# Editing a nanobody against a BrnT family toxin

The nanobody covers a surface of strands and neighbouring helix on a BrnT family toxin from unclassified Candidatus Melainabacteria. The patch mixes exposed backbone, hydrophobic side chains and charged groups. All structures and binding outcomes here are computed, and no experiment backs them.

Target sequence: MFYHEFEWDDGNEPKVSIRASLEEVESAFYDRKKKTLRTYFNRYEMYARTGSGRYLFVVYQRKAGGIIRVISVRNMTRNNKRYYRRK

Starting nanobody: QVQLQESGGGLVQAGGSLTLSCAVSGLTFSDYAFGWFRQAPGKEREFVAAIIPFSGSTYYTDSVKGRFTISRDNAKNTVFLQMNSLKPEDTAVYYCAAGDPRDGDEILPPSAMKYWGQGTQVTVSS

Predicted complex (target, then binder):
Amino acid sequence: MFYHEFEWDDGNEPKVSIRASLEEVESAFYDRKKKTLRTYFNRYEMYARTGSGRYLFVVYQRKAGGIIRVISVRNMTRNNKRYYRRK
Amino acid sequence: QVQLQESGGGLVQAGGSLTLSCAVSGLTFSDYAFGWFRQAPGKEREFVAAIIPFSGSTYYTDSVKGRFTISRDNAKNTVFLQMNSLKPEDTAVYYCAAGDPRDGDEILPPSAMKYWGQGTQVTVSS
Repeated sequence: MFYHEFEWDDGNEPKVSIRASLEEVESAFYDRKKKTLRTYFNRYEMYARTGSGRYLFVVYQRKAGGIIRVISVRNMTRNNKRYYRRK
Repeated sequence: QVQLQESGGGLVQAGGSLTLSCAVSGLTFSDYAFGWFRQAPGKEREFVAAIIPFSGSTYYTDSVKGRFTISRDNAKNTVFLQMNSLKPEDTAVYYCAAGDPRDGDEILPPSAMKYWGQGTQVTVSS
């Protein structure tokens, strides 16, 4: 898939937009070097850089049809960046 | 040889506390997710708590939230489960398990865990 579809509503947009614009968060999903861990109930933890070069840790859920619902966003810690950079 | 060995189980009165430990060897401890699962007699093994590598995120089944805390000590290669406010319903054999979340499988169901300990009995009397 070359393009992702995202679900934004009153339940997630206000909380996420405090940390980064929705466009910036969406750009992180196109990071070719991202690292993704699946946890449960189609929930994922993603380590990725945004188009502007920010290092984000993103928790998200995959919904029916492959639609992405972002749950939370924060900056990577130093240890998170170390993991992200591992070959 | 990967080994997971639980300890710290025992008999405790309702309202009491126990700390379970899981000593881990034979794997790169910091790369694995760890979980605690429990099995009461005649029931299926169920998820209790998990801790995810790198992020340190923790997950709990609803019945233990606020009472149980999973943690890990990378220096000691040990996973812990602090159990407070214990109830008779918590009586079970508790198992430590390890899974690699990078394999793309869910890590919270028992079927997703690759390595298992032998279990430690926790009995909560009323």

Residues are numbered sequentially along each chain, without an antibody numbering scheme. At the start, the binder's CDR2 reaches target Glu45, Tyr47 and Tyr83, its CDR3 lies along target Leu37 to Phe41, and its CDR1 meets target Arg86. Each design is built on and compared with the incumbent, the best design so far.

## D31T/G104D

Binder Asp31 in CDR1 forms a salt bridge with target Arg86, while Gly104 in CDR3 only grazes target Arg38. Changing both is predicted to impair binding. No reliable pose emerges, and the cost could lie in the lost charge, the lost glycine flexibility or both.

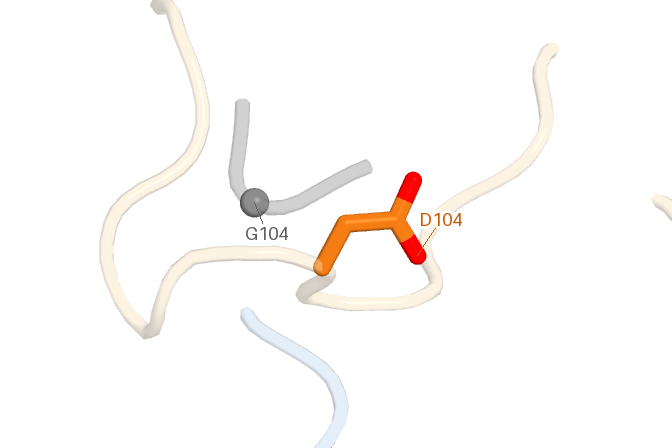
G104D is overlaid on the earlier pose, with the old side chain gray and the new one orange; target residues, blue in these close-ups, are too distant to appear. The close-ups each come from a single predicted structure, whose polar contacts are dashed; the description keeps to bonds found in a majority of the models.

## S55K

Ser55 in CDR2 hydrogen-bonds to target Glu45, makes a backbone hydrogen bond with target Tyr47 and rests against target Phe57. With lysine here, the model finds binding far less likely and offers no dependable pose. Although lysine complements glutamate in charge, it is probably too long for this spot.

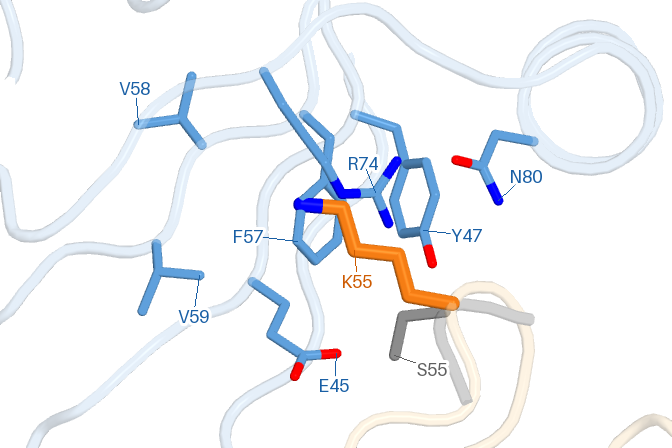
S55K is overlaid on the earlier pose near target Glu45, Tyr47, Phe57 and Arg74.

## S57N

Binder Ser57, also in CDR2, hydrogen-bonds to target Glu45. Asparagine leaves predicted binding about the same, and the incumbent stays. The amide preserves the bond, suggesting that either small, neutral donor can serve.

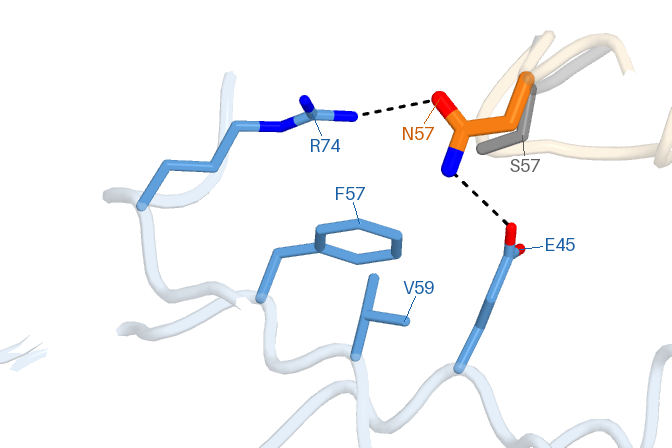
S57N is shown with target Glu45, Phe57, Val59 and Arg74.

## S55I

Isoleucine replaces the binder serine that sits by target Glu45, Tyr47 and Phe57. The edit is predicted to impair binding severely, and the pose is uncertain. A branched hydrocarbon might suit the aromatic neighbours, but it adds bulk and cannot donate a hydrogen bond to Glu45.

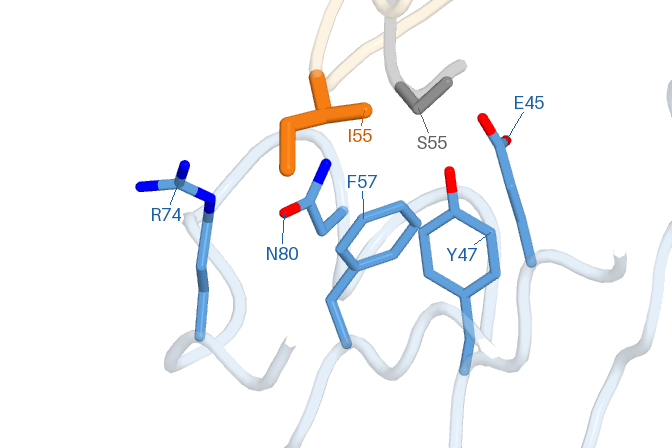
S55I is shown among target Glu45, Tyr47, Phe57, Arg74 and Asn80.

## S55D

This edit exchanges the binder's Ser55 hydroxyl, a partner of target Glu45, for a carboxylate. The design is much less likely to bind, by the model, and has no trustworthy pose. Charge repulsion with Glu45 is plausible. Since basic, hydrophobic and acidic replacements all fare badly, the site seems to need serine's small size and hydroxyl.

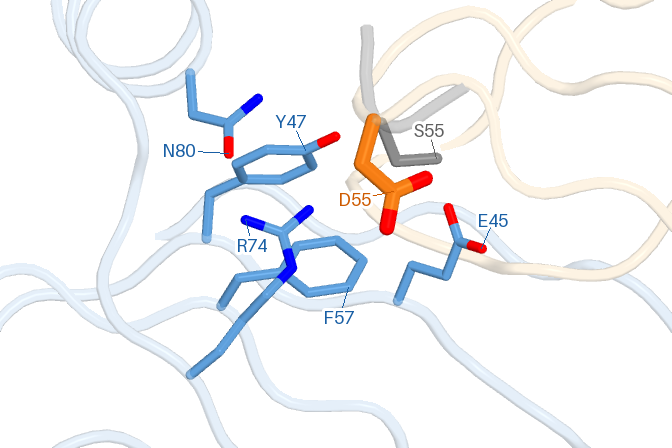
S55D is overlaid on the earlier pose beside target Glu45, Tyr47 and Arg74.

## D100R

Asp100 in the binder's CDR3 has no steady contact with the target. Arginine is predicted to improve binding greatly, and this design becomes the incumbent.

Arg100 lies against target Arg86 despite their like charges, and the pose shifts. Binder Pro101 gains a backbone hydrogen bond to Arg86, and binder Asp31 moves its salt bridge from Arg86 to target Arg82. Binder Phe54 leaves target Leu37 and gains Arg82, while binder Ile52 loses target Thr39. Arginines can stack their flat guanidinium groups, but the benefit may come as much from the overall repositioning.

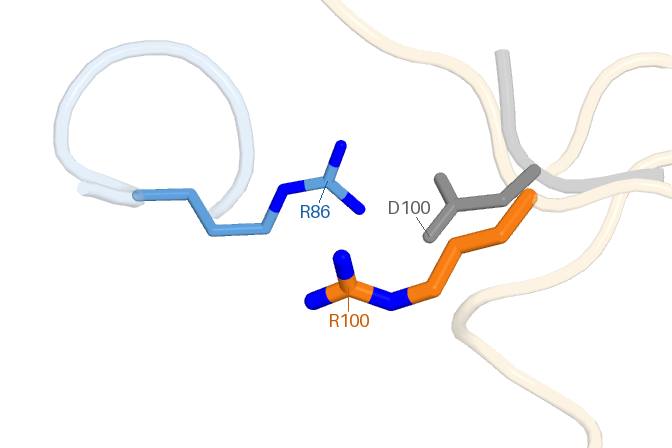
D100R is shown with target Arg86, with the old binder laid onto the new pose.

## F54Y/D103P

Phe54 in CDR2 now rests on target Asn79, Arg82 and Tyr83, with backbone hydrogen bonds to Asn79 and Asn80. Asp103 in CDR3 lies against target Lys35 and hydrogen-bonds to the backbone of target Thr36. Together, the edits are predicted to impair binding sharply.

Tyr54 gains a hydrogen bond to target Arg86 but loses Asn79 and Arg82, and Pro103 only skims the target. Binder Arg100 and Pro101 also lose their contacts with Arg86. Proline's lack of a polar side chain may matter, though neither edit is isolated.

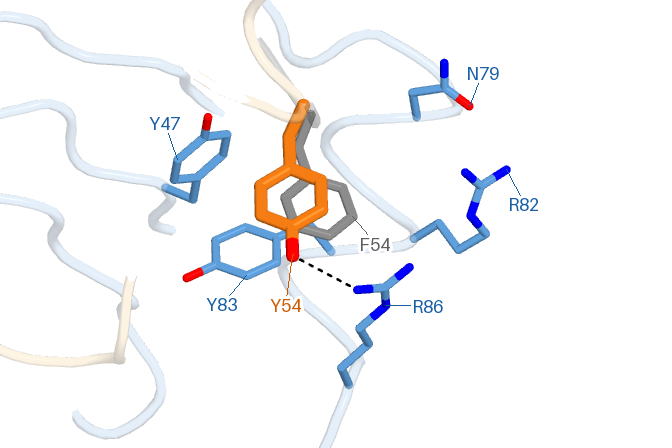
F54Y is shown with target Tyr47, Asn79, Arg82, Tyr83 and Arg86.

## I107L

Ile107 in CDR3 nestles against target Leu37 and Thr39 and pairs backbone to backbone with target Arg38. Leucine makes the design less likely to bind, by the model. The backbone bond and Leu37 contact survive, but the Thr39 contact goes. Branching at the beta carbon, which favors strand geometry, may suit this position better.

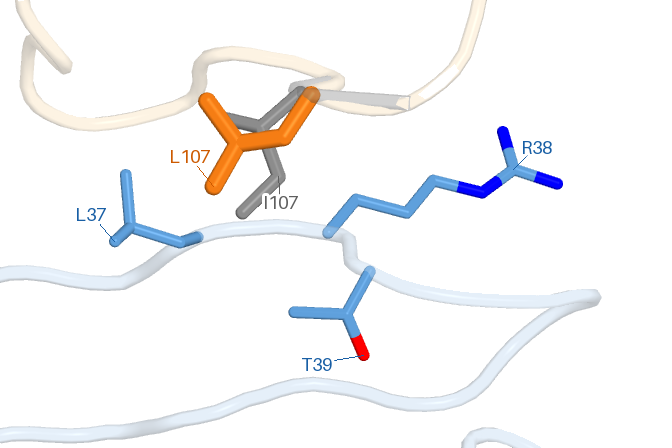
I107L is shown against target Leu37, Arg38 and Thr39.

## R100Y/D103L

In CDR3, Arg100 leans on target Arg86, and Asp103 engages target Lys35 and the Thr36 backbone. Predicted binding falls steeply when both are replaced, and the model cannot settle on a pose. Leucine cannot make aspartate's side-chain hydrogen bond, but losing the arginine could matter as much.

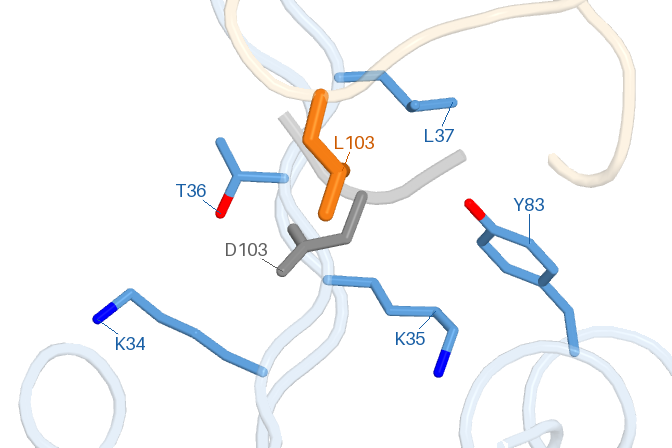
D103L is shown near target Lys34, Lys35, Thr36, Leu37 and Tyr83.

## F54Y/L108I

Binder Phe54 sits on the target helix at Asn79, Arg82 and Tyr83, and Leu108 in CDR3 covers target Thr39 and Tyr40. This pair is predicted to impair binding. Both new residues keep the old contacts, and Tyr54 adds a hydrogen bond to target Arg86, but binder Ile107 loses target Leu37. That loss may outweigh the gains, although it cannot be assigned to either edit.

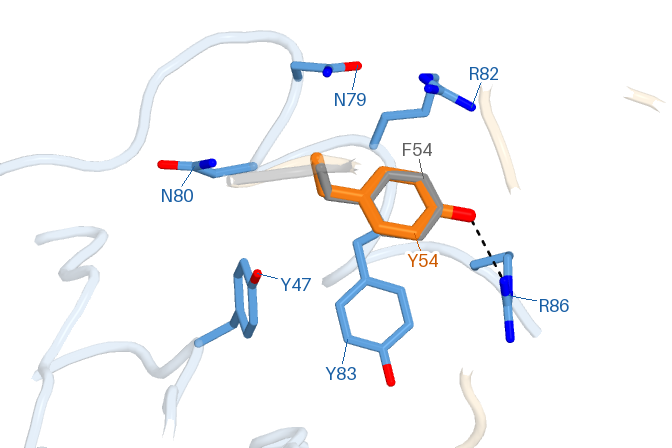
F54Y is shown beside target Asn79, Asn80, Arg82, Tyr83 and Arg86.

## D105G/I107V

Asp105 and Ile107 in CDR3 both pair with the backbone of target Arg38, and Ile107 also touches target Leu37 and Thr39. The edited design is more likely to bind, by the model, and both edits are carried forward. The contacts are unchanged and so do not explain the gain. Valine retains beta branching and glycine may let the loop settle, but their contributions cannot be separated.

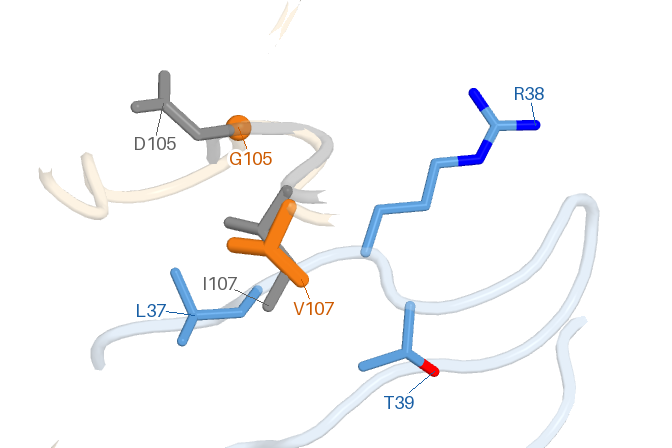
D105G and I107V are shown along target Leu37, Arg38 and Thr39.

## P53L

Pro53 in CDR2 just brushes target Tyr47. Leucine is predicted to improve binding and joins the incumbent. Leu53 has no steady target contact itself, but its neighbour Phe54 regains target Leu37. The effect is probably indirect, with removal of the proline ring freeing the loop to seat that aromatic side chain.

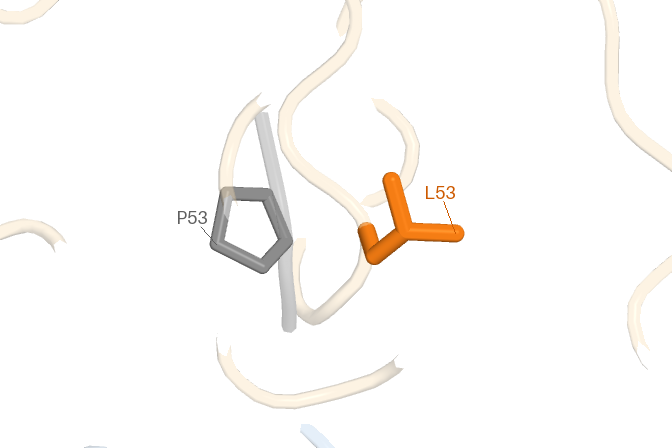
P53L is shown with no target residue close enough to draw.

## S55Y/D103Q

Binder Ser55 still meets target Glu45 and Phe57, and its backbone now bonds to target Arg74. Binder Asp103 holds target Lys35 and Thr36. The model rates the double edit far less likely to bind and finds no convincing pose. A bulky tyrosine fits the pattern of poorly tolerated Ser55 replacements, though Gln103 may contribute.

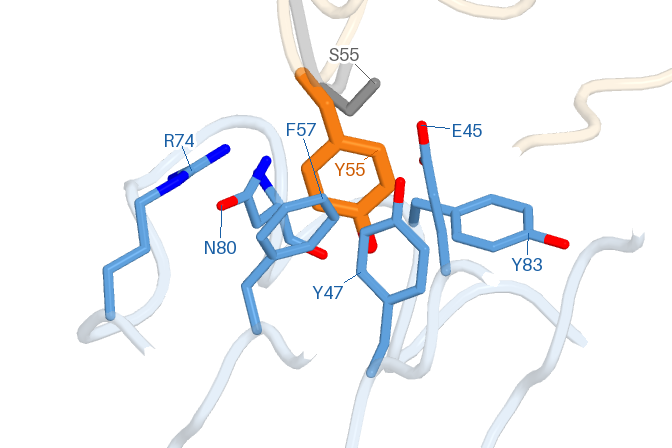
S55Y is overlaid on the earlier pose near target Glu45, Tyr47, Phe57 and Arg74.

## V107K

Binder Val107 fits against target Leu37 and Thr39 while pairing with the Arg38 backbone. Lysine is predicted to impair binding heavily. All of those interactions give way to contact with the like-charged Arg38, and binder Asp103 loses its bond to target Thr36. Binder Phe47 and Ala50 reach target Tyr40 without compensating. A long, charged side chain apparently disrupts the strand pairing.

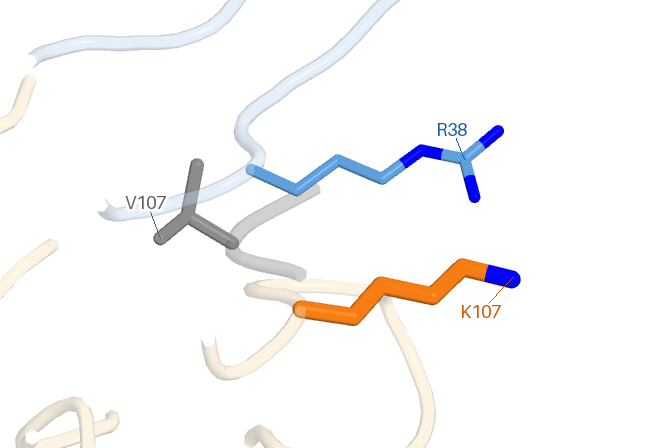
V107K is shown with target Arg38, with the old binder laid onto the new pose.

## D103E

Glutamate lengthens binder Asp103, which touches target Lys35 and bonds to the Thr36 backbone. By the model, binding becomes less likely. Both interactions persist, so the contacts leave the decline unexplained; the longer, more flexible side chain may be costlier to hold in place.

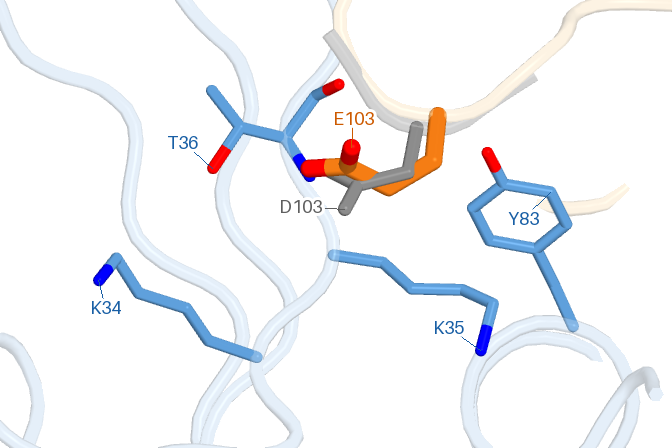
D103E is shown with target Lys34, Lys35, Thr36 and Tyr83.

## L108K

Binder Leu108 lies over target Thr39 and Tyr40. A large drop in predicted binding follows its replacement by lysine. Lys108 hardly reaches either residue, binder Val107 loses target Leu37, and framework Tyr60 loses its backbone hydrogen bond to Tyr40. Leucine's hydrophobic cover probably steadies the neighbouring contacts too.

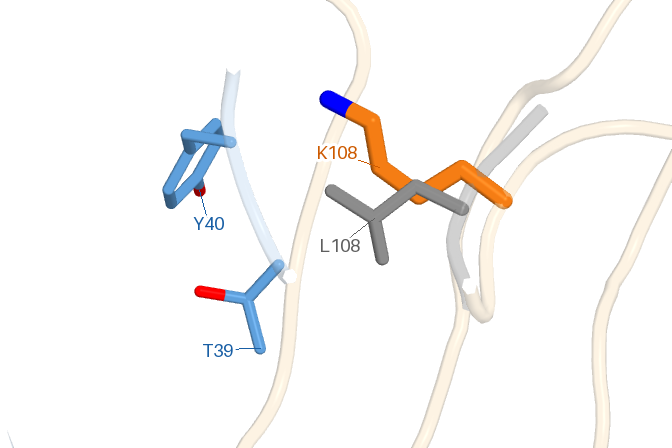
L108K is shown near target Thr39 and Tyr40.

## G105E

Gly105 in CDR3 pairs with target Arg38 through the backbone. Glutamate is predicted to impair binding. The pairing remains, but no salt bridge to Arg38 forms. Binder Asp31 bridges to target Arg86, Pro101 trades its bond to Arg86 for one to target Tyr83, and Phe54 loses target Asn79. Glycine may allow a loop shape that larger residues disfavor.

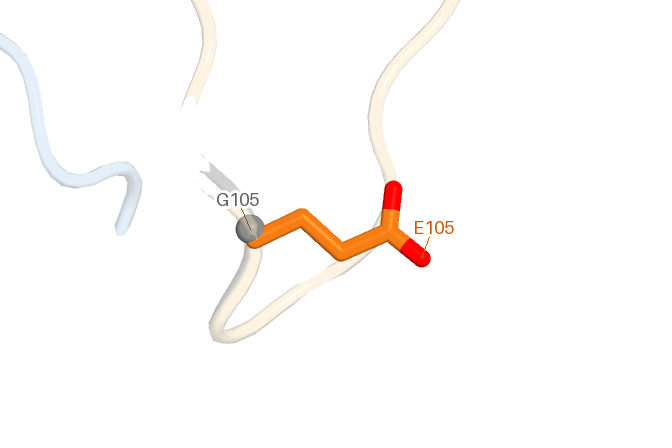
G105E is shown with no target residue near enough to draw.

## D31V/S57D

Binder Asp31 now only grazes target Arg86, while binder Ser57 hydrogen-bonds to target Glu45. The combination is far less likely to bind, by the model, and yields no reliable pose. Unlike the tolerated asparagine, Asp57 would face Glu45 with a like charge and no side-chain donor. That is a plausible cause, but Val31 is not tested alone.

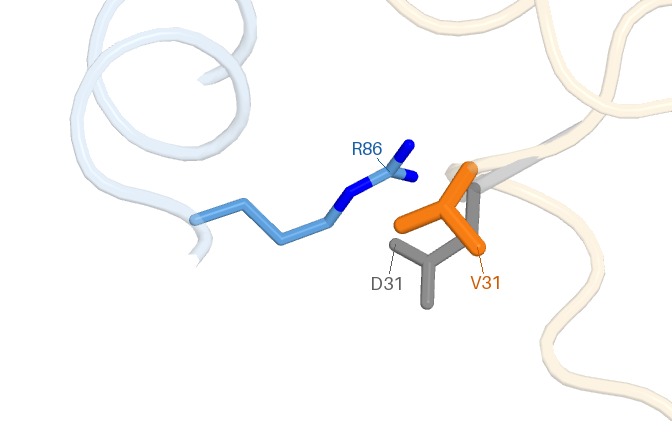
D31V is overlaid on the earlier pose near target Arg86.

## F54L

Binder Phe54 spans target Leu37, Tyr47, Asn79 and Tyr83, with a backbone hydrogen bond to Asn80. Leucine is predicted to impair binding. It keeps Tyr47, Tyr83 and Asn80 but loses Leu37 and Asn79, and binder Arg100 and Pro101 let go of target Arg86. The broad ring seems to span the gap between strand and helix better.

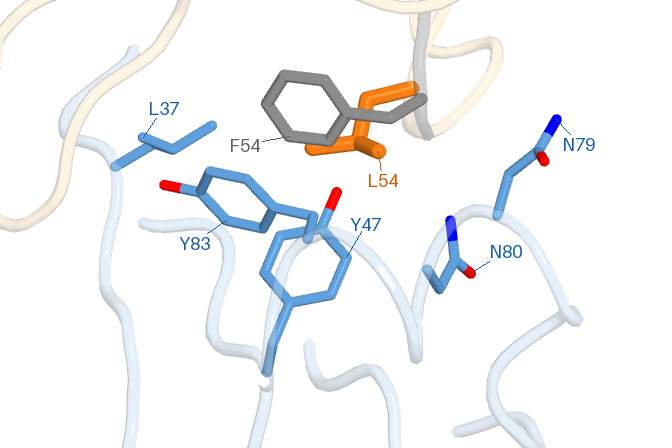
F54L is shown among target Leu37, Tyr47, Asn79, Asn80 and Tyr83.

## The design with P53L/D100R/D105G/I107V

The best design overall carries these four edits. It has a confidently modelled interface and is predicted to be far more likely to bind than the starting nanobody.

Final nanobody: QVQLQESGGGLVQAGGSLTLSCAVSGLTFSDYAFGWFRQAPGKEREFVAAIILFSGSTYYTDSVKGRFTISRDNAKNTVFLQMNSLKPEDTAVYYCAAGRPRDGGEVLPPSAMKYWGQGTQVTVSS

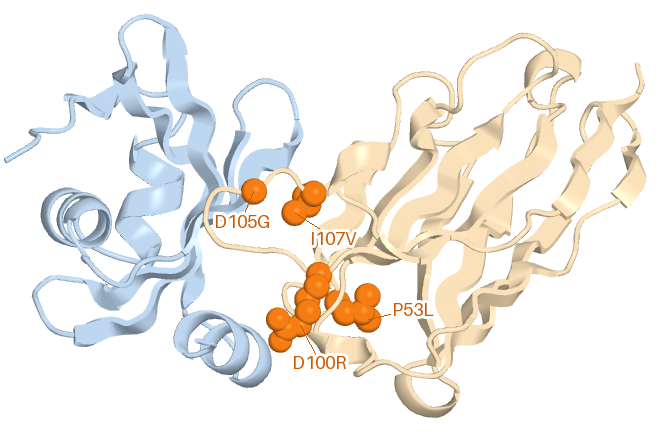
The final complex shows the target in pale blue, the binder in pale orange and the changed side chains as orange spheres.

## What this target wants from a binder

The predictions favor a CDR3 that pairs with the target backbone at Thr36 and Arg38 through binder Gly104, Gly105 and Val107. Position 107 suits a beta-branched hydrophobic side chain against target Leu37 and Thr39, and position 108 suits leucine over target Thr39 and Tyr40. Aspartate is preferred at 103, beside target Lys35. Arginine at 100 brings the largest predicted gain, despite facing target Arg86.

In CDR2, the model favors phenylalanine at 54 between strand and helix, with leucine rather than proline before it. Target Glu45 is served by neutral donors on the binder: serine at 55, serine or asparagine at 57, and Tyr59.

The predictions argue against replacing Ser55, placing acids beside target Glu45, putting lysine at 107 or 108, or using glutamate at 103 or 105. On this surface, modelled binding appears to depend more on shape and backbone pairing than on simple charge matching.